# Side-chain changes in a minibinder against an Aeropyrum single-stranded DNA binding protein

The starting design is a 76-residue, three-helix minibinder that lays its first two helices and their connecting loop across the strands and loops of its target, the single-stranded DNA binding protein from Aeropyrum. All structures and binding outcomes here are computed predictions, not experimental measurements.

Target sequence: MEGDRTRIMDLREGLRNVSISGRVLETGEPKMVETKRGPATLSEAVVGDESGRVKVTLWGSHAGTLKEGEAVRIEGAWTTSYRGKVQVNVGRESTIEKVDSEDVPQAEDIPEEMPEAQYRGFGQRQPYRSGGFGGFRGGGYQPRRGGRRRF

Starting binder sequence: HFTLRDFRRDLEDSRDFLAYLHEEYGYDANDIVNIFMSYILEDKGENPSEEEIREFRREAEKFVRDLVAELKRRAQ

Backbone model:
């Protein structure tokens, strides 16, 4: 397997600790949503590699940090389904590094295909994914990974 | 035209994302609904009426409340 990088069209929802490399094709403005713990800041981007494109959601300090045309490597991301499509979440424990522009395809060479969520994208859930945290995370506590590491 | 049926489908097809918000960031149901509503209304470029938006929100509130309750039960 290549050095932990997953090709974009090989992404499926529910993957943890995912690494991708690609070119930033689109970016959106950061937005803030009020929460009880202050504003949740996020932005969207589209990243593409030789196989296709994927929507990326950038959370917290990552929001707004990508610029169109950049070549990047994203590590420690989590994939989910959003409206029937796979998306990559770049969260508190994720990293983004700039890489050499020559290490990723030019935008015009990147296919327009995007990975679909499995099972036709309707509400059928893979049971293990819905309950897959049973031995991982205790009930009632916040996921502490992001908050503890983001200081 | 973006209908309640379309919204319900998109809500159901986003279950992983909504669960991720709770599990990874600890958002409660109301915060998750606010995040999702902001996301999907901007994303569609739609101009639903205020009454339609209230219907969408009610649907999301019910779905997310049930989801968060289920996630909490599984953590027990």

Helix 1 of the binder covers an aromatic surface formed by target Trp59, Trp78 and Tyr82, and hydrogen bonds with target Ser81 and Arg83. The connecting loop meets the target loop running from Thr35 to Arg37. Helix 2 reaches a more charged area around target Lys31, Glu44 and Lys55, while helix 3 contributes little. All mutations are in the binder, and each step is compared with the baseline, the best design up to that point.

## Step 1

Mutating glycine 26 to leucine weakens predicted binding. Gly26 sits in the binder's connecting loop and only grazes target Arg37, and the variant cannot be placed reliably on the target. So marginal a contact does not explain the loss. Glycine stays.

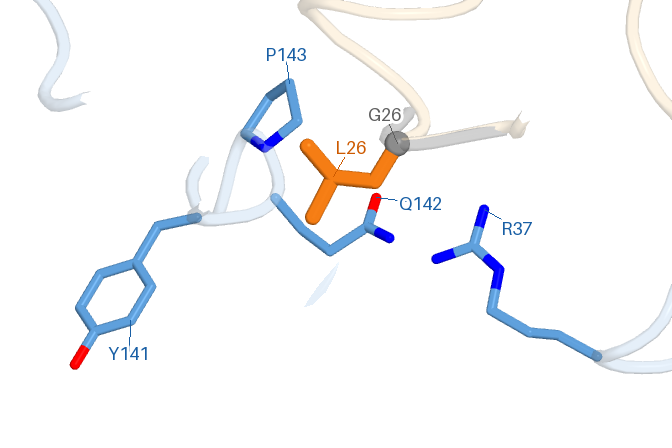
Glycine 26 to leucine is overlaid on the baseline pose near target Arg37 and Tyr141, with the old residue gray, the new one orange and target residues blue. In every panel, a dashed line is a polar contact in that particular model; a bond that most other predictions lack is treated as absent in the text.

## Step 2

With tyrosine 25 changed to histidine, predicted affinity falls. At the end of binder helix 1, Tyr25 rests against target Trp59 and makes a backbone hydrogen bond with target Arg37. The variant has no dependable pose, but histidine may be too polar for this aromatic surface. The baseline is unchanged.

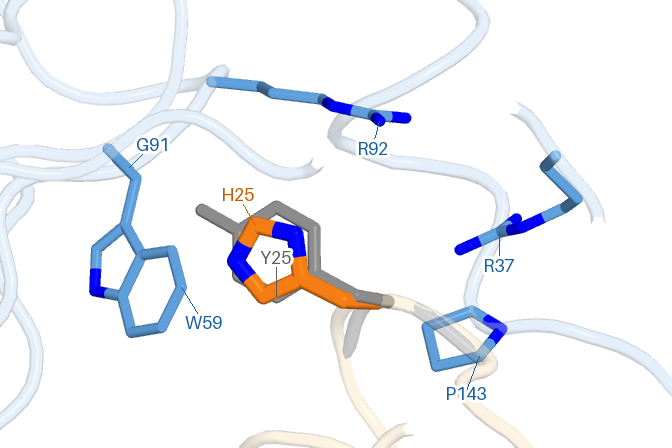
Tyrosine 25 to histidine is overlaid on the baseline pose beside target Arg37, Trp59 and Arg92.

## Step 3

Changing isoleucine 40 to aspartate leaves predicted binding about the same. Ile40, in binder helix 2, lies against target Arg83. Aspartate could in principle pair with that arginine, yet it only brushes target Tyr82 and Arg83. The binder shifts and helix 1 loses some packing, with no evident net cost. The mutation is not kept.

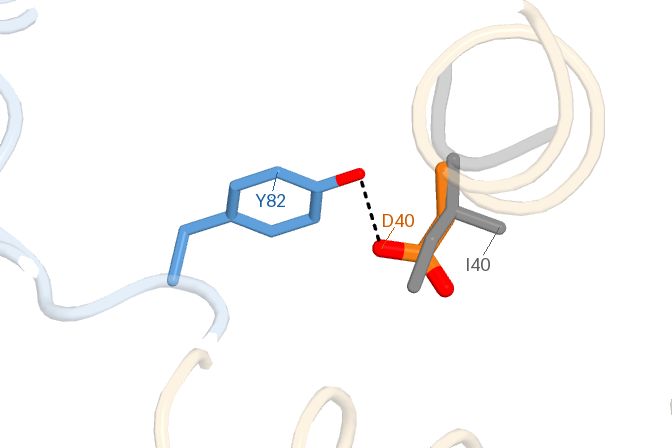
Isoleucine 40 to aspartate is shown near target Tyr82, with the old binder overlaid on the new pose.

## Step 4

The pair isoleucine 35 to leucine and leucine 71 to isoleucine is computed to be unfavorable. Binder Ile35 in helix 2 contacts target Val33, and binder Leu71 in helix 3 contacts target Phe133. Both swaps preserve hydrophobicity but move a branch point, so shape may matter. The variant's placement is uncertain, neither mutation can be singled out, and both are dropped.

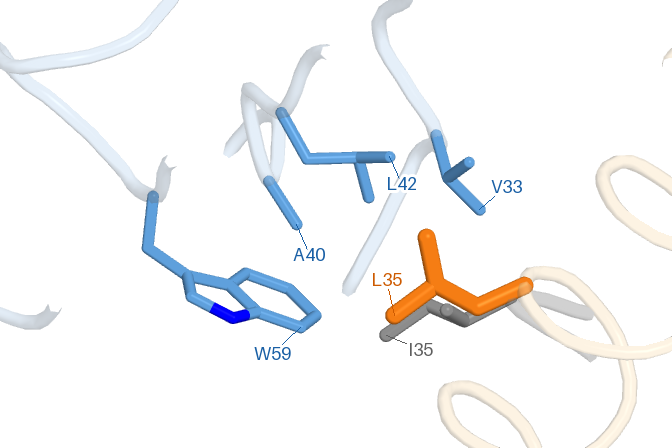
Isoleucine 35 to leucine is overlaid on the baseline pose among target Val33, Ala40, Leu42 and Trp59.

## Step 5

Aspartate 16 to glutamate, together with arginine 74 to methionine, lowers predicted affinity. Asp16 in binder helix 1 lies against target Thr80 and Ser81, close to the like charge of target Glu13, while Arg74 in binder helix 3 hardly reaches target Phe133. No reliable pose emerges. Glutamate keeps the charge and adds length, which may fit poorly, although the methionine could also contribute. Neither is retained.

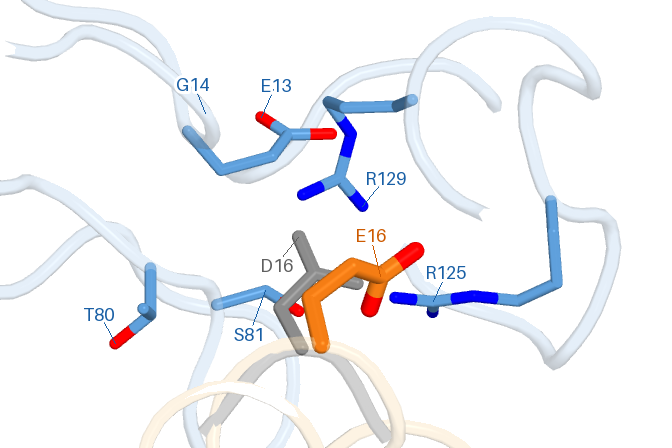
Aspartate 16 to glutamate is overlaid on the baseline pose near target Glu13, Thr80 and Ser81.

## Step 6

On mutation of aspartate 16 to tryptophan, predicted binding is weaker. The change removes the negative charge near target Glu13, yet the binder no longer settles in a defined position. A plausible reading is that the space beside target Thr80 and Ser81 does not suit a bulky ring. The baseline stands.

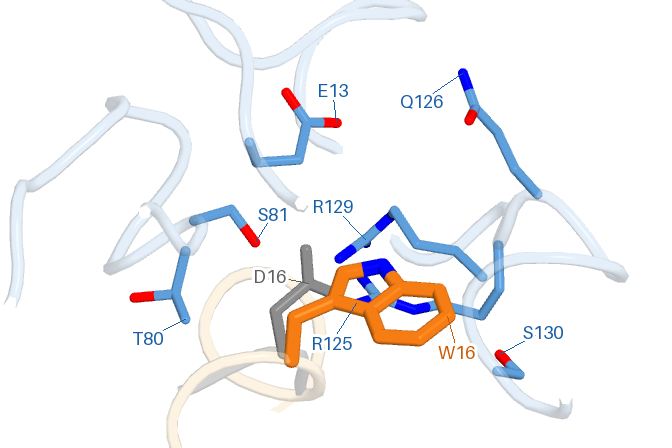
Aspartate 16 to tryptophan is overlaid on the baseline pose beside target Glu13, Thr80 and Ser81.

## Step 7

Glycine 26 to tryptophan is computed to be unfavorable. The binder's loop glycine has only a glancing contact with target Arg37, and the variant yields no trustworthy pose. A large ring may be hard to accommodate in this turn, though the contacts do not establish a cause. The mutation is discarded.

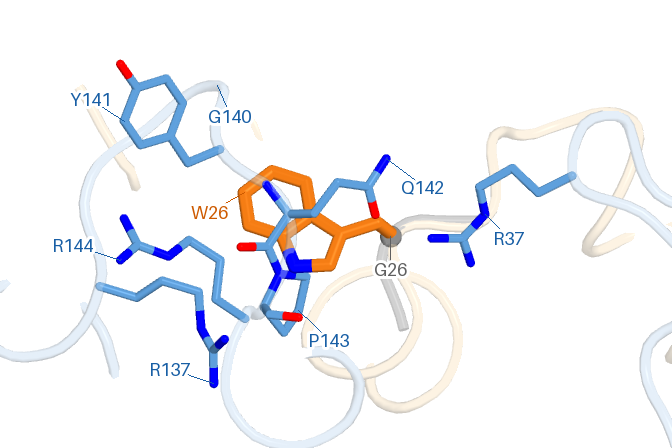
Glycine 26 to tryptophan is overlaid on the baseline pose near target Arg37, Tyr141 and Pro143.

## Step 8

Combining glutamate 23 to isoleucine with glycine 26 to leucine leaves predicted affinity essentially level. Glu23 in binder helix 1 skims target Phe133, whereas Ile23 has no consistent partner. Binder Leu26 grazes target Arg37, as glycine does. The pose shifts, and binder Glu24 gains a salt bridge with target Arg16. Since Leu26 alone is unfavorable in step 1, Ile23 appears to offset it indirectly. The pair is not carried forward.

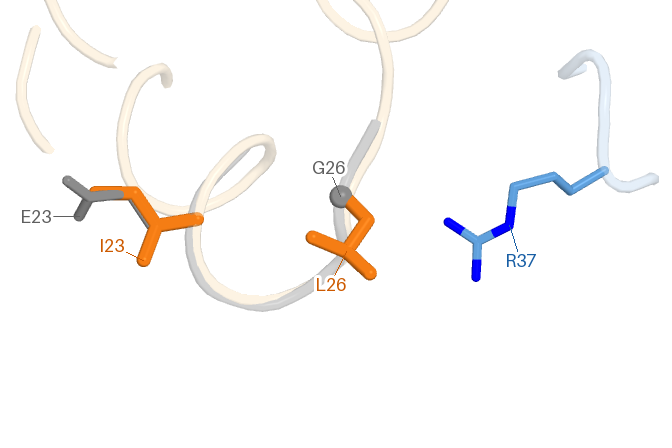
Glutamate 23 to isoleucine and glycine 26 to leucine are shown with target Arg37, the old binder overlaid on the new pose.

## Step 9

Changing tyrosine 27 to serine makes predicted binding weaker. From the binder's connecting loop, Tyr27 leans on target Thr35 and Ala40. Serine is probably too short to fill that space, although the variant's position is too uncertain to confirm this. Tyrosine remains.

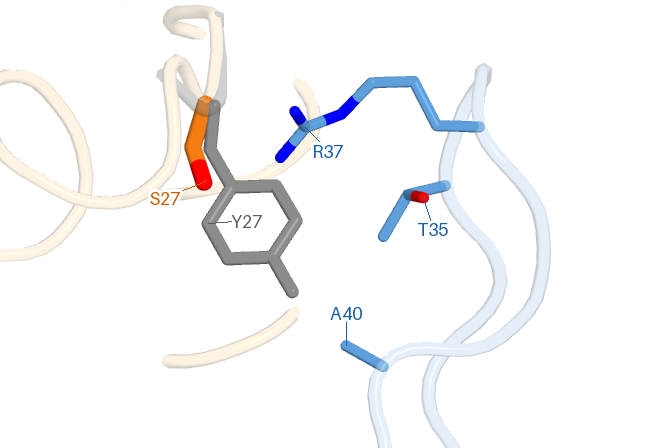
Tyrosine 27 to serine is overlaid on the baseline pose beside target Thr35, Arg37 and Ala40.

## Step 10

When serine 14 is mutated to threonine, predicted affinity falls. Ser14 in binder helix 1 sits against target Tyr82 and hydrogen bonds to the backbone of target Arg83. Threonine keeps the hydroxyl, but its extra methyl group may crowd this close approach, and it is less suited to a helix. The variant lacks a well-defined pose and is set aside.

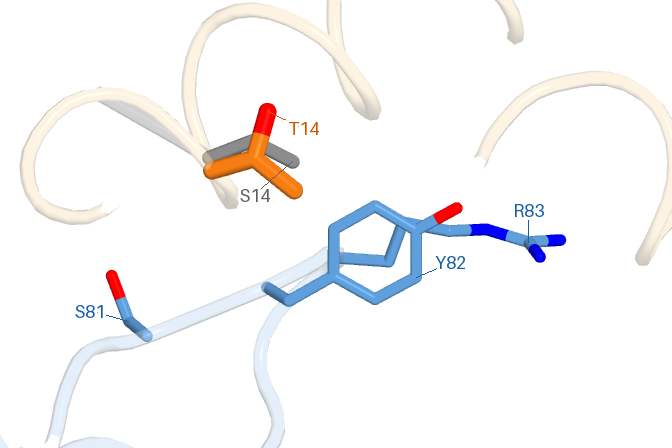
Serine 14 to threonine is overlaid on the baseline pose against target Ser81, Tyr82 and Arg83.

## Step 11

Mutating tyrosine 39 to lysine makes predicted binding much stronger. Tyr39 in binder helix 2 contacts target Leu42, Glu44 and Tyr82 and hydrogen bonds to target Thr57. Lysine preserves the contacts with target Leu42, Tyr82 and Thr57, forms a salt bridge with target Glu44 and adds a hydrogen bond to target Gln87. The likely advantage is that its hydrocarbon stem still packs while its amine complements the acid.

The pose also shifts. Among other changes, binder Glu24 pairs with target Arg16, and binder Tyr25 moves from target Trp59 to Trp78. This variant becomes the baseline.

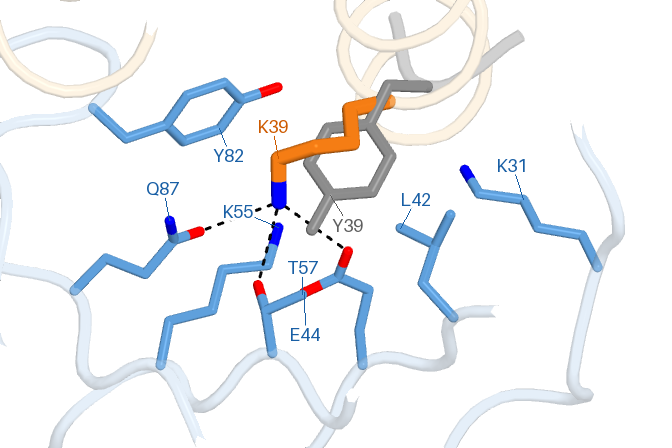
Tyrosine 39 to lysine is shown among target Leu42, Glu44, Thr57, Tyr82 and Gln87.

## Step 12

With aspartate 10 changed to threonine, predicted affinity falls sharply. Asp10 in binder helix 1 forms a salt bridge with target Arg83, and neutral threonine retains only the packing. As the binder shifts, its Asp13 also loses backbone hydrogen bonds with target Arg83 and Gly84. The charge pair thus seems to hold this part of the helix against the target loop. Aspartate is retained.

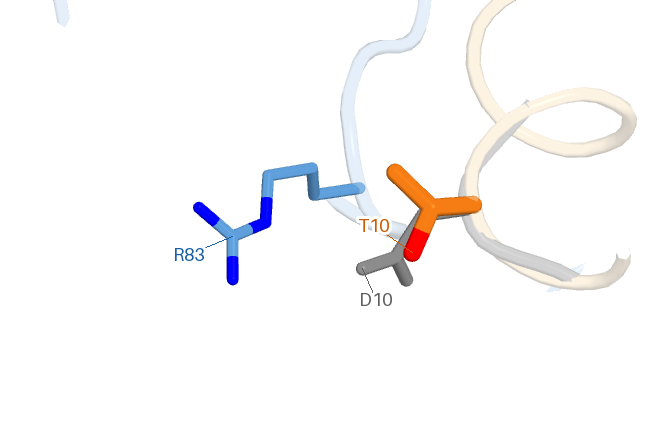
Aspartate 10 to threonine is shown beside target Arg83, with the old binder overlaid on the new pose.

## Step 13

Leucine 21 to phenylalanine, made alongside glutamate 23 to isoleucine, is computed to be unfavorable. In binder helix 1, either residue at position 21 contacts target Trp59, and neither at position 23 has a lasting partner. In the shifted pose, binder Ile35 reaches target Trp59, but binder Asp43 nears the like charge of target Glu44, and helix 2 loses hydrogen bonds to target Lys31 and Tyr82. These indirect changes may explain the loss, which cannot be assigned to either mutation. Both are dropped.

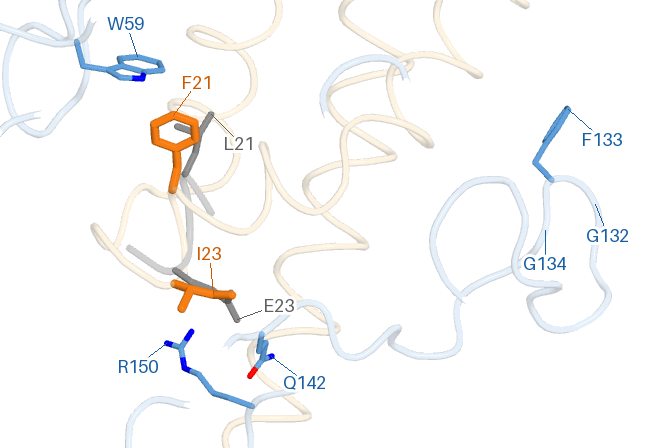
Leucine 21 to phenylalanine and glutamate 23 to isoleucine are shown with target Trp59 and Phe133.

## Step 14

On changing aspartate 16 to serine, predicted affinity rises. The pose adjusts, and serine keeps the contact with target Thr80 and the hydrogen bond to the backbone of target Ser81 that aspartate makes in the baseline, though it no longer packs against Ser81. No new contact explains the gain. Read with steps 5 and 6, it suggests that a small, neutral hydrogen-bonding group suits this spot. Ser16 joins Lys39 in the baseline.

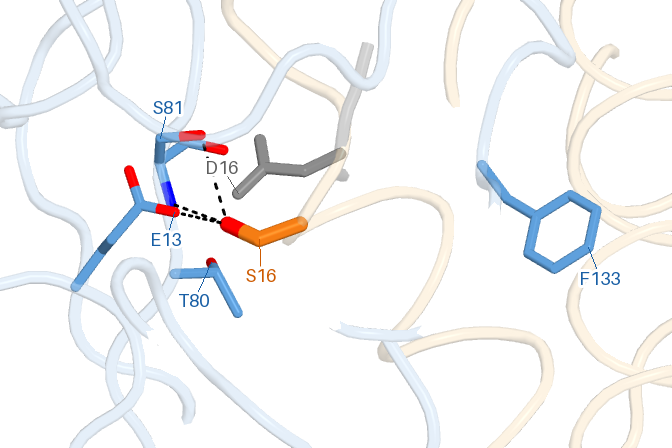
Aspartate 16 to serine is shown near target Glu13, Thr80 and Ser81.

## Step 15

Tyrosine 20 to serine and tyrosine 25 to leucine together give stronger predicted binding. In the current baseline pose, binder Tyr20 contacts target Trp59, Trp78, Thr80 and Asn89, and binder Tyr25 contacts target Trp59 and Arg92. The new serine touches and hydrogen bonds to target Trp78. The leucine lies against both tryptophans and preserves the backbone hydrogen bond with target Arg37.

Binder Glu24, Tyr27 and Ile35 gain packing, while binder Lys39 loses its hydrogen bonds to target Thr57 and Gln87, and binder Asp43 its salt bridge with target Arg83. Smaller side chains may let helix 1 fit the tryptophans more closely, but their separate contributions are unknown. Both mutations enter the baseline.

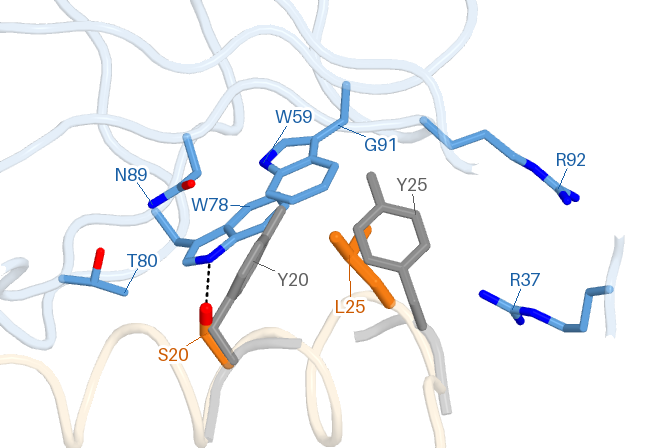
Tyrosine 20 to serine and tyrosine 25 to leucine are shown with target Arg37, Trp59, Trp78 and Thr80.

## Step 16

Mutating phenylalanine 17 to isoleucine lowers predicted affinity. Phe17 in binder helix 1 touches both target Trp59 and Tyr82. Isoleucine keeps the backbone hydrogen bond with target Ser81 and lies along target Thr80 to Tyr82, but does not reach Trp59. Losing that aromatic contact probably outweighs the contacts gained by binder Ser16 and Lys39. Phenylalanine stays.

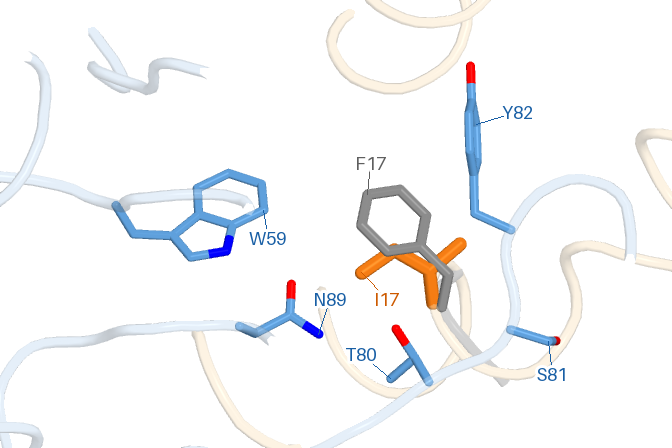
Phenylalanine 17 to isoleucine is shown among target Trp59, Thr80, Ser81 and Tyr82, with the old binder overlaid on the new pose.

## Step 17

Aspartate 28 to methionine, combined with glutamate 42 to tryptophan, is computed to be strongly unfavorable. Asp28 in the binder loop forms a salt bridge with target Lys36, and Glu42 in binder helix 2 forms another with target Lys31. The hydrophobic replacements can supply neither, which may be why no credible pose results. The two effects cannot be separated, and the baseline is kept.

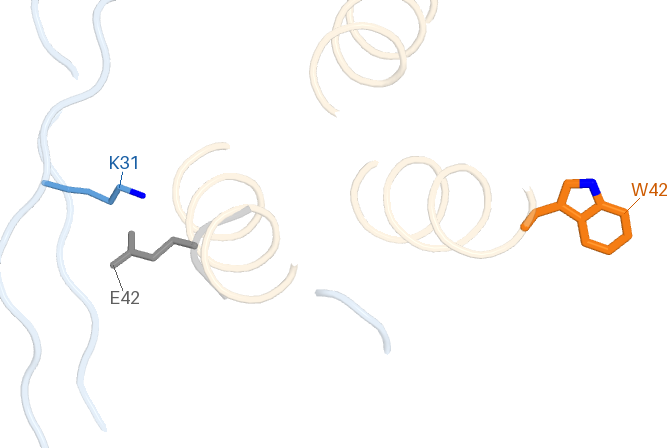
Glutamate 42 to tryptophan is overlaid on the baseline pose beside target Lys31.

## Final design

The best design is that of step 15, with much stronger predicted binding than the start and a confidently modelled interface. It carries aspartate 16 to serine, tyrosine 20 to serine, tyrosine 25 to leucine and tyrosine 39 to lysine.

Final binder sequence: HFTLRDFRRDLEDSRSFLASLHEELGYDANDIVNIFMSKILEDKGENPSEEEIREFRREAEKFVRDLVAELKRRAQ

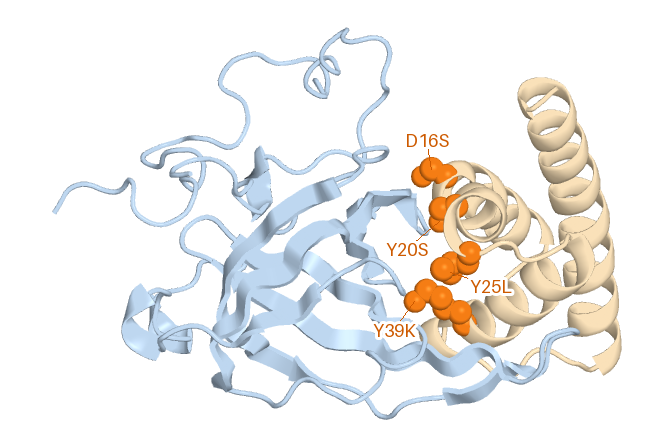
The whole final complex is shown with the target pale blue, the binder pale orange and the side chains that differ from the start as orange spheres.

## What this target wants from a binder

The predictions favor a hydrophobic center flanked by matched charges. The clearest charge preferences are a lysine at binder position 39, facing target Glu44, and an aspartate at position 10, facing target Arg83. Acids at binder positions 28 and 42 pair with target Lys36 and Lys31, although the evidence for them is joint.

At the center, the favored binder spans target Trp59 and Tyr82 with an aromatic ring at position 17, surrounds Trp59 with aliphatic side chains at 21, 25 and 35, and keeps a tyrosine at 27 against target Thr35 and Ala40. Where helix 1 runs along target Trp78 to Arg83, the predictions favor small hydrogen-bonding residues: serine at binder positions 14, 16 and 20, the last tested only with leucine at 25.

They disfavor removing the acids that meet target arginine and lysine, adding bulk at binder positions 14 or 16, giving up the rings at 17 or 27, and placing histidine at 25. Large side chains at loop position 26 bring no predicted benefit over glycine.